Engineer: A phenylalanine on one of the target's helices sits among several side chains of our 93-residue minibinder. The target is a DUF6597 domain-containing transcriptional factor from Clostridioides difficile, possibly just one domain of it.

Target: MLKKESIHFINKNRSLIVCEDNFVYLLPCIQLRNWISNFTISFPNQTIISDNYTIIPHGSVTLVFFYDATGLHSLLFGPTTKPKTVGNIANRCDVILIIEFQPAGFFPLIGIQQSELIDKVVPFSIINTSLDLEIKKIFNESLSIDKLILKLEELLISNIKLEYSYEFILAIQLINQNSG

Starting binder: GFINMLKAVLKVLLNYFGKKYTKKIEKDFLNLVKDSLKNYKTFNAKKVAKKFYKIAGVTDKKLIDKSSPMLENVFIHLVSKFGSNFKKYEPLF

This is the structural model for those sequences.
């Protein structure tokens, strides 16, 4: 299982979005960038999140693996159309792995239309049992962030089932790049 | 800006479907997006996608079935990103 000190040993050549004392945002490898927006690894044992903390709506699926006092768990957060107050559940976790999908990326990797998941939170184990178990194994066995992400990326690449047409990927990118 | 982004999105989508960009399609698309953002709390991606196919004149059932999950994602992303702030964007339409 990863420990907070693992952040200090990340390969400096890796594409990082943000690196702080207790979390890191990572860009995926180039082969995954049309499907995965980022990976986050967080050690929130010192993080205090308000009981009234509210998530801003976003048009993509978020897959969360987290380790707490009861073990290793996974939740799939569908796209959201409304702000959602989530409270302080992260404060109880020892380590959190977040896989943020591109809006166009969830269906080709998982095979479920994200429209079926709008404003829902479900255990990932009931969505894709075998992939859930494989990611949990990688998360449990990896002692470095670089090794975790490498194995996770290899697994995700091997699970790409369909390609979107270029036009739909471009449409999503136009929306992402233009804030108005 | 915002409207120019929506026009660019429309152009890309029409290119996928092999349809010409016309002022009528543009107006109807912008109204579809406006209505979807205004009514984001009751947003239905499949219903909005059906309206888009009608606006664009896409009738091929195989193409509709193939593209619908991807087209729905475009509208989900638009509504998720902009719907809760509709009042900011309403004057731009």
């Amino acid at each position: 299982m990863l420990k907070k000190e693992s952040i200090h040993f990340i390969n400096k050549n890796r594409s990082l979005i943000v690196c702080e004392d207790n979390f890191v945002y990572l860009l995926p490898c180039i082969q995954l960038r049309n499907w995965i927006s980022n990976f986050t690894i967080s050690f929130p044992n010192q993080t205090i999140i308000s009981d009234n903390y509210t998530i801003i709506p976003h048009g993509s699926v978020t897959l969360v693996f987290f380790y707490d006092a009861t073990g290793l768990h996974s939740l799939l957060f569908g796209p959201t159309t409304k702000p959602k107050t989530v409270g302080n559940i992260a404060n109880r976790c020892d380590v959190i792995l977040i896989i943020e999908f591109q809006p166009a990326g969830f269906f080709p990797l998982i095979g479920i239309q994200q429209s079926e998941l709008i404003d829902k939170v479900v255990p990932f184990s009931i969505i894709n049992t075998s992939l859930d178990l494989e990611i949990k194994k990688i998360f449990n066995e990896s002692l470095s962030i670089d090794k975790l992400i490498l194995k996770l990326e290899e697994l995700l690449i091997s699970n790409i089932k369909l390609e979107y047409s270029y036009e739909f990927i471009l449409a999503i990118q136009l929306i992402n790049q233009n804030s108005g | 800006g915002f409207i120019n982004m929506l026009k660019a999105v429309l152009k890309v989508l029409l290119n996928y479907f092999g349809k010409k960009y016309t002022k009528k399609i543009e107006k109807d698309f912008l109204n579809l997006v406006k209505d979807s953002l205004k009514n984001y709390k009751t947003f239905n991606a499949k219903k909005v996608a059906k309206k888009f196919y009608k606006i664009a004149g896409v009738t091929d059932k195989k193409l509709i079935d193939k593209s619908s999950p991807m087209l729905e994602n475009v509208f989900i992303h638009l509504v998720s990103k902009f719907g809760s702030n509709f009042k900011k964007y309403e004057p731009l339409f």

Analyst: That is the target's Phe168, met by the binder's first and fourth helices. Every structure and binding effect we discuss is computed, not measured.

Engineer: The first mutant changes the binder's asparagine 44 to aspartate and histidine 77 to phenylalanine. What happens?

Analyst: Predicted affinity is about the same. Phe77 keeps histidine's contacts with the target's Pro103, Ile172, Ile175 and Asn176 and adds Gly59, but cannot hydrogen-bond to Asn176. Position 44 has no steady contact either way. The starting binder remains the working design.

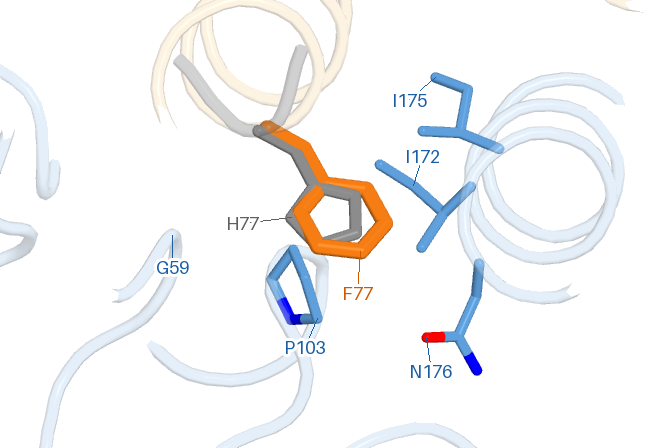
Histidine 77 to phenylalanine near the target's Pro103, Ile172 and Ile175, with the old side chain gray, the new one orange and target residues blue. Each close-up shows one of several predicted models, with close polar atoms joined by dashes; the text goes by what most predictions agree on, which may be fewer bonds.

Engineer: What about asparagine 73 to threonine with isoleucine 76 to tyrosine?

Analyst: The pair is predicted to weaken binding. Thr73 gives up hydrogen bonds to the target's Gln114 and Pro103 backbone, though it gains one to Gln113. The bulkier Tyr76 loses the target's Gly59. Either edit could be responsible.

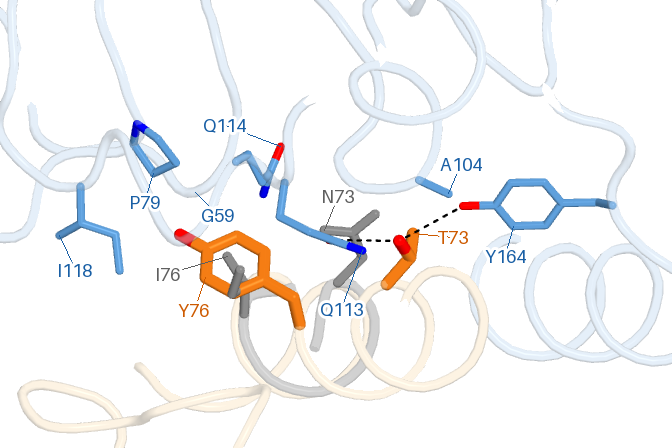
Asparagine 73 to threonine and isoleucine 76 to tyrosine, with the target's Gly59, Gln114 and Tyr164.

Engineer: And leucine 13 to lysine with methionine 70 to phenylalanine?

Analyst: That mutant ranks lower. Lys13 leaves the target's Phe168, while Phe70 keeps it and also reaches Phe107 and Pro108. Replacing a greasy neighbor of that ring with a charge may cost more than the added packing returns.

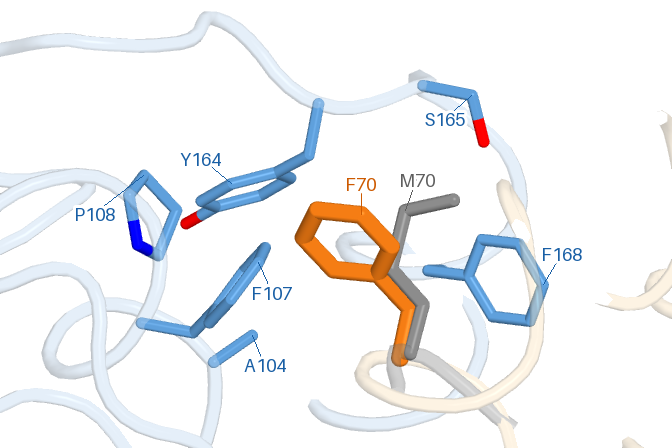
Methionine 70 to phenylalanine among the target's Phe107, Pro108, Tyr164 and Phe168.

Engineer: Lysine 41 to glutamate, in a binder loop?

Analyst: Predicted affinity rises, and this becomes the working design. Lys41 lay against the target's Lys82, whereas Glu41 makes no steady contact here. Relief of repulsion between positive charges is the likely reason.

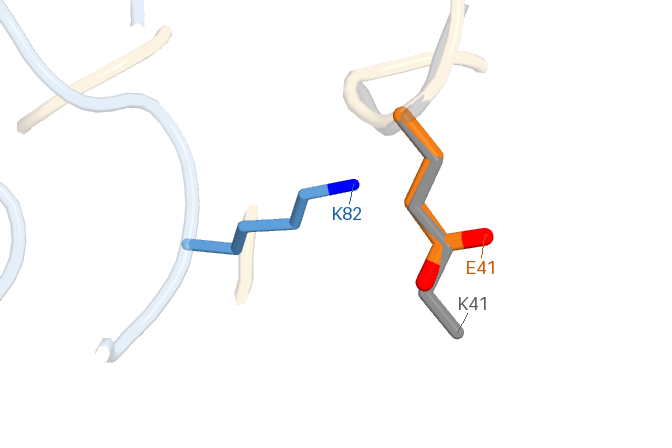
Lysine 41 to glutamate beside the target's Lys82.

Engineer: How does asparagine 4 to glutamate fare with histidine 77 to alanine?

Analyst: It is predicted to destabilize the complex. Of histidine's target partners, Ala77 retains only Ile175, and the Asn176 hydrogen bond goes. Position 4 has no lasting contact, so the emptied space is a suspect, though its effect is not isolated.

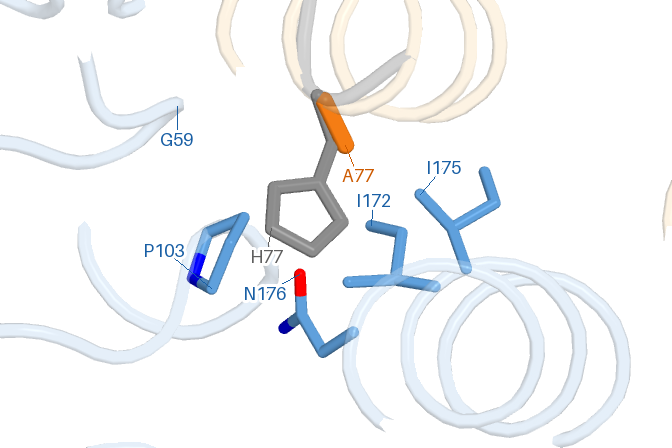
Histidine 77 to alanine near the target's Pro103, Ile172, Ile175 and Asn176.

Engineer: Leucine 92 to phenylalanine?

Analyst: Predicted affinity barely moves, so we keep leucine. Neither side chain, in the binder's last helix, engages the target steadily.

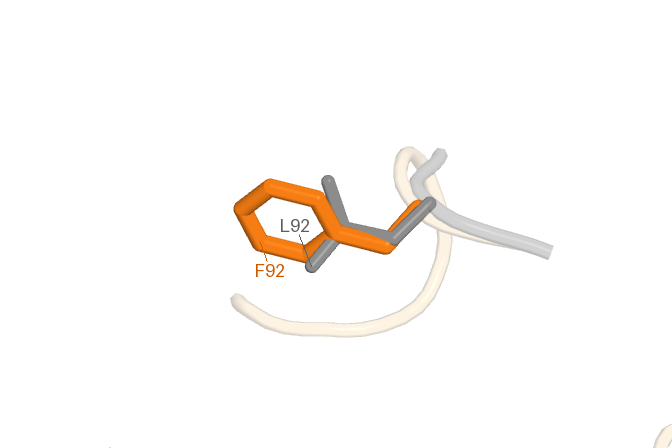
Leucine 92 to phenylalanine, with no target residue close enough to draw.

Engineer: Suppose lysine 66 to threonine accompanies histidine 77 to phenylalanine.

Analyst: The mutant ranks about level, and the working design stands. Position 66 makes no steady contact, and Phe77 again trades the hydrogen bond to the target's Asn176 for contact with Gly59. That bond looks replaceable.

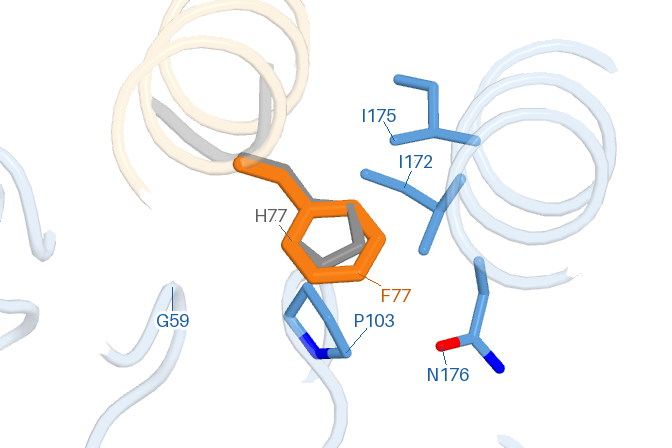
Histidine 77 to phenylalanine beside the target's Gly59, Pro103 and Asn176.

Engineer: Tyrosine 40 to lysine with proline 69 to arginine?

Analyst: Predicted affinity falls. The binder's loop loses its faint touch on the target's Thr81 and Lys82. Pro69 rested on the target's Phe107 and Gln113, but Arg69 keeps only Phe107. Poorer fit or a new positive charge near Lys82 could explain it.

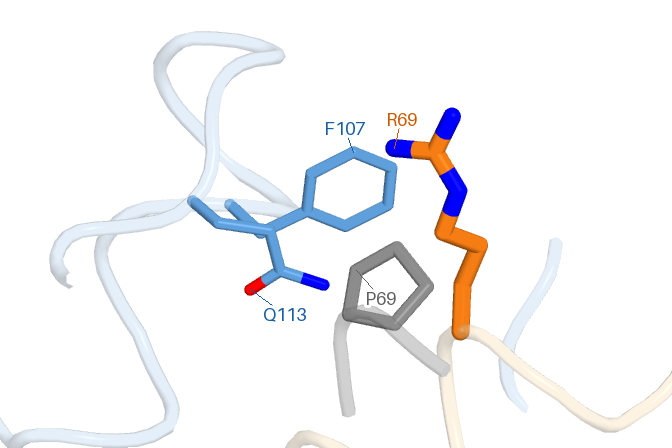
Proline 69 to arginine by the target's Phe107 and Gln113.

Engineer: What does lysine 46 to tyrosine do in the third helix?

Analyst: It is predicted to weaken binding. Lys46 hydrogen-bonds to the target's Gln113 and Ser115, and tyrosine finds no steady partner. A long, flexible amine seems better suited to this polar patch.

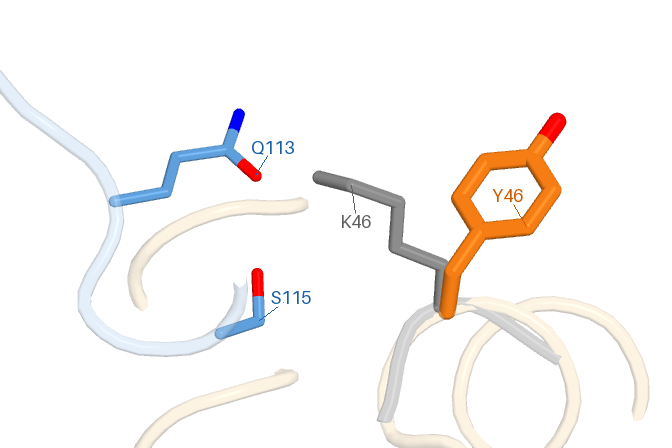
Lysine 46 to tyrosine near the target's Gln113 and Ser115.

Engineer: And glutamate 72 to arginine?

Analyst: Predicted affinity is lower. Arg72 keeps the hydrogen bond to the target's Ser115 and adds Gln113, but the binder's Lys46 loses its own bond to Gln113. The two positive side chains may compete.

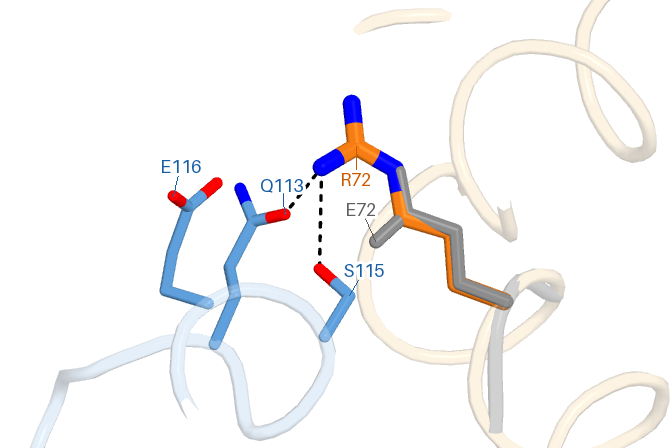
Glutamate 72 to arginine with the target's Gln113, Ser115 and Glu116.

Engineer: Asparagine 73 to aspartate with histidine 77 to leucine?

Analyst: This is predicted to stabilize the complex, and both edits enter the working design. Asp73 keeps its hydrogen bond to the target's Gln114 but not to the Pro103 backbone. Leu77 drops the target's Asn176 and stays against Pro103, Ile172 and Ile175. Leucine suits such nonpolar company, but the contacts do not show which edit helps.

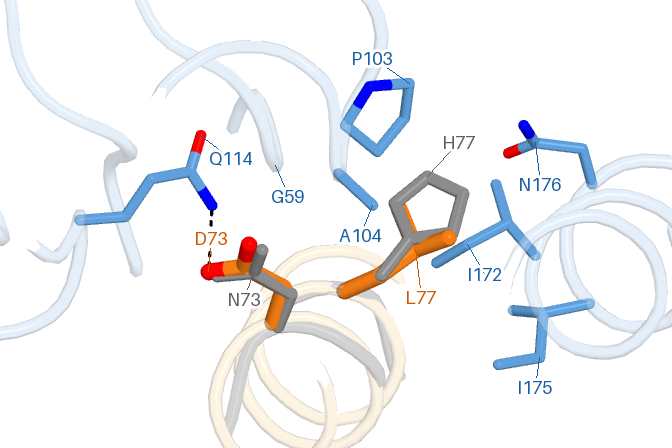
Asparagine 73 to aspartate and histidine 77 to leucine, with the target's Pro103, Gln114, Ile172 and Ile175.

Engineer: Then valine 12 to alanine with leucine 77 to alanine?

Analyst: Predicted affinity is higher, so both are carried forward. Ala12 keeps the target's Glu167 but loses Leu170, and Ala77 touches only Ile175. The binder's Val74 and Lys81 gain packing on the target's Ala171 and Ile175, respectively, perhaps because the helices settle closer. Ala77 appeared in a lower-ranking mutant earlier, so its effect may depend on the accompanying residues.

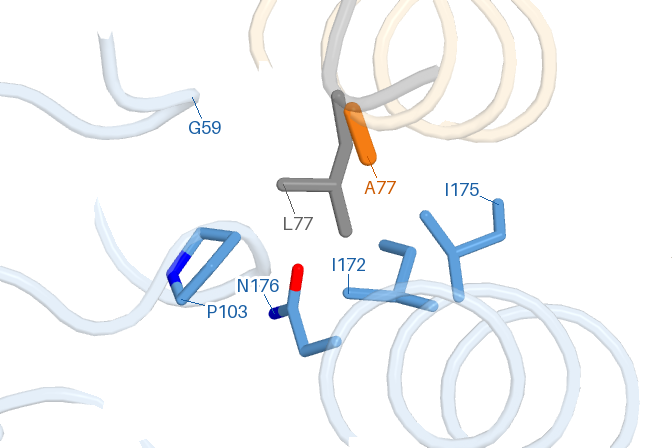
Leucine 77 to alanine near the target's Pro103, Ile172 and Ile175.

Engineer: Serine 80 to glutamine?

Analyst: Predicted affinity falls sharply. Ser80 lies against the target's His58 and hydrogen-bonds to its Thr80 backbone. Glutamine touches His58 and Gly59 but loses that bond, and the binder's Tyr40, Phe43 and Lys46 lose contacts too. It is probably too long for this spot.

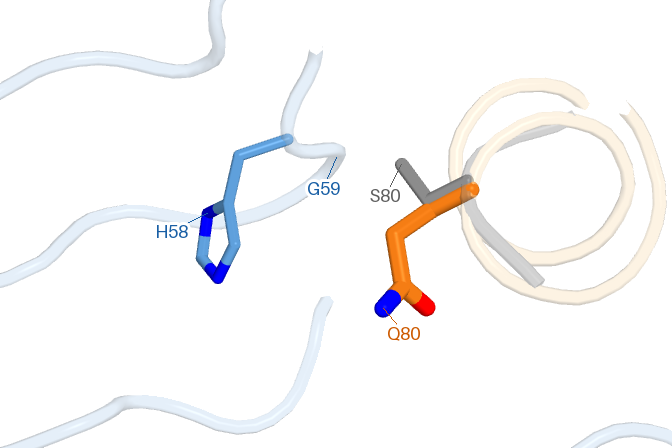
Serine 80 to glutamine by the target's His58 and Gly59, with the old binder laid onto the new pose.

Engineer: What about leucine 71 to alanine with serine 80 to glycine?

Analyst: The pair ranks lower. Ala71 only grazes the target's Phe168, which leucine covered, and Gly80 has no hydroxyl for the target's Thr80 backbone. Both losses plausibly contribute.

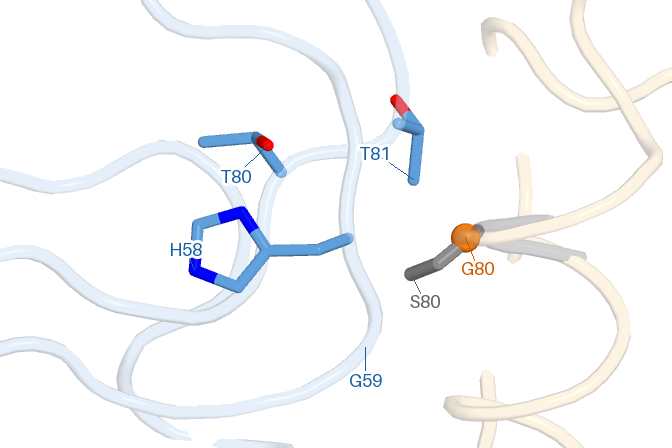
Serine 80 to glycine near the target's His58, Gly59, Thr80 and Thr81.

Engineer: Alanine 45 to arginine with tyrosine 89 to glutamate?

Analyst: They are predicted to destabilize the complex greatly. Where alanine hardly reached the target, Arg45 hydrogen-bonds to Ser115 and forms a salt bridge with Glu116, but the binder's Lys46 loses its Ser115 bond. Position 89 still meets the target's Gly180. These contacts do not explain so large a drop.

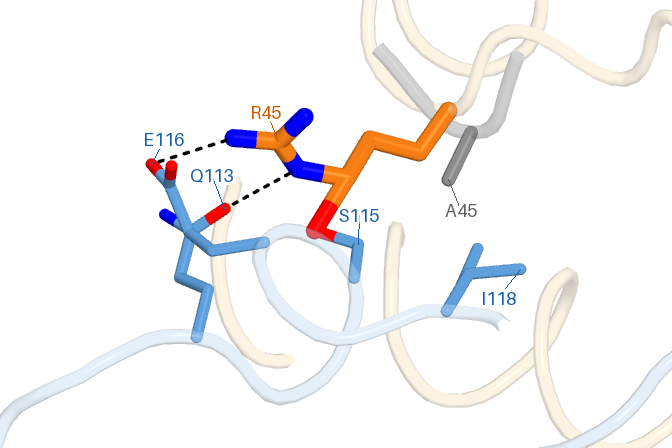
Alanine 45 to arginine beside the target's Ser115, Glu116 and Ile118.

Engineer: Aspartate 73 to alanine?

Analyst: Predicted affinity is far lower. In the working design, Asp73 packs against and hydrogen-bonds to the target's Gln114 and Tyr164. Alanine cannot make those bonds and only brushes the surface, which suggests this polar anchor matters greatly.

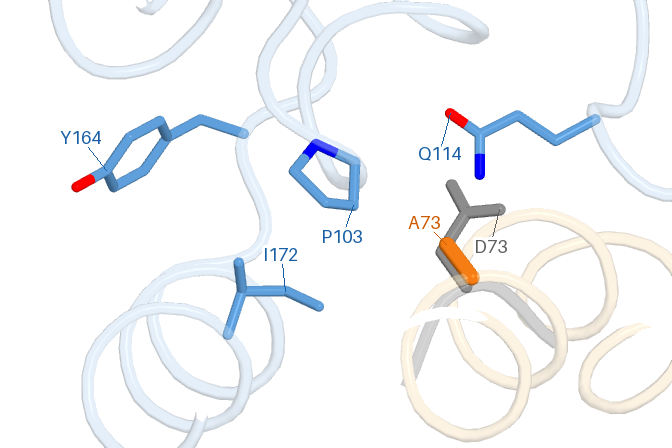
Aspartate 73 to alanine with the target's Gln114 and Tyr164.

Engineer: Tyrosine 40 to methionine with methionine 70 to leucine?

Analyst: That is predicted to weaken binding severely. Met40 still meets the target's Thr81. Leu70 keeps the target's Phe168 and gains Pro108 but loses Tyr164 and Ser165, and the binder's Phe17 slips off Phe168. Branched leucine may fit worse than flexible methionine, though the edits are not separated.

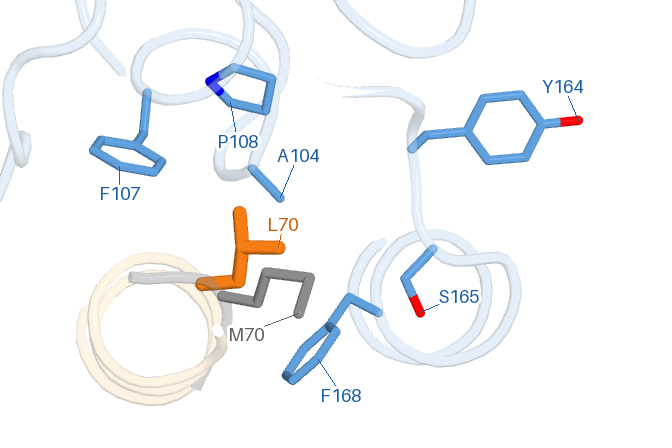
Methionine 70 to leucine among the target's Pro108, Tyr164, Ser165 and Phe168.

Engineer: Which design comes out best overall?

Analyst: The one carrying valine 12 to alanine, lysine 41 to glutamate, asparagine 73 to aspartate and histidine 77 to alanine. It ranks far higher than the start, with a confidently predicted interface.

Final binder: GFINMLKAVLKALLNYFGKKYTKKIEKDFLNLVKDSLKNYETFNAKKVAKKFYKIAGVTDKKLIDKSSPMLEDVFIALVSKFGSNFKKYEPLF

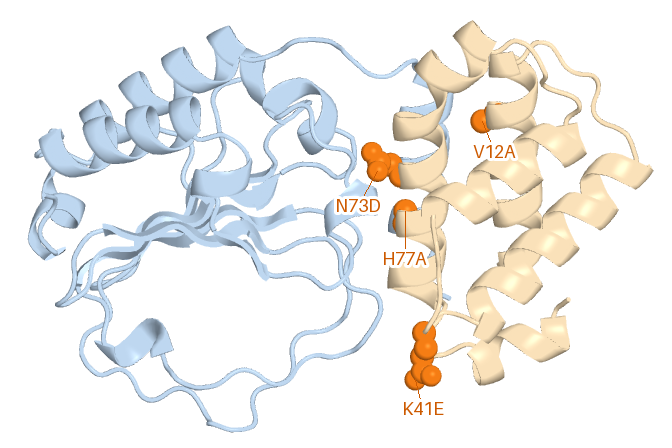
The final complex, with the target pale blue, the binder pale orange and the changed side chains as orange spheres.

Engineer: So what does this target want from a binder?

Analyst: The predictions favor nonpolar cover for the target's Phe168, supplied by the binder's Leu13, Tyr16, Phe17, Met70 and Leu71, with Ile76 packed near the target's Gly59 and Ile118. They favor Asp73 bonding to the target's Gln114 and Tyr164, a small hydroxyl at binder position 80 for the target's Thr80 backbone, and the binder's Lys46 and Glu72 around the target's Ser115. Glutamate at binder position 41 suits the target's Lys82, which it touches in the final model. Position 77 accepts varied side chains, with alanine favored when paired with Ala12 in the Asp73 design.

They disfavor positive charge at binder positions 41 and 72, tyrosine at 46, a long side chain at 80 and loss of hydrogen bonding at 73. Added contacts alone do not ensure higher predicted affinity, especially when neighbors lose theirs.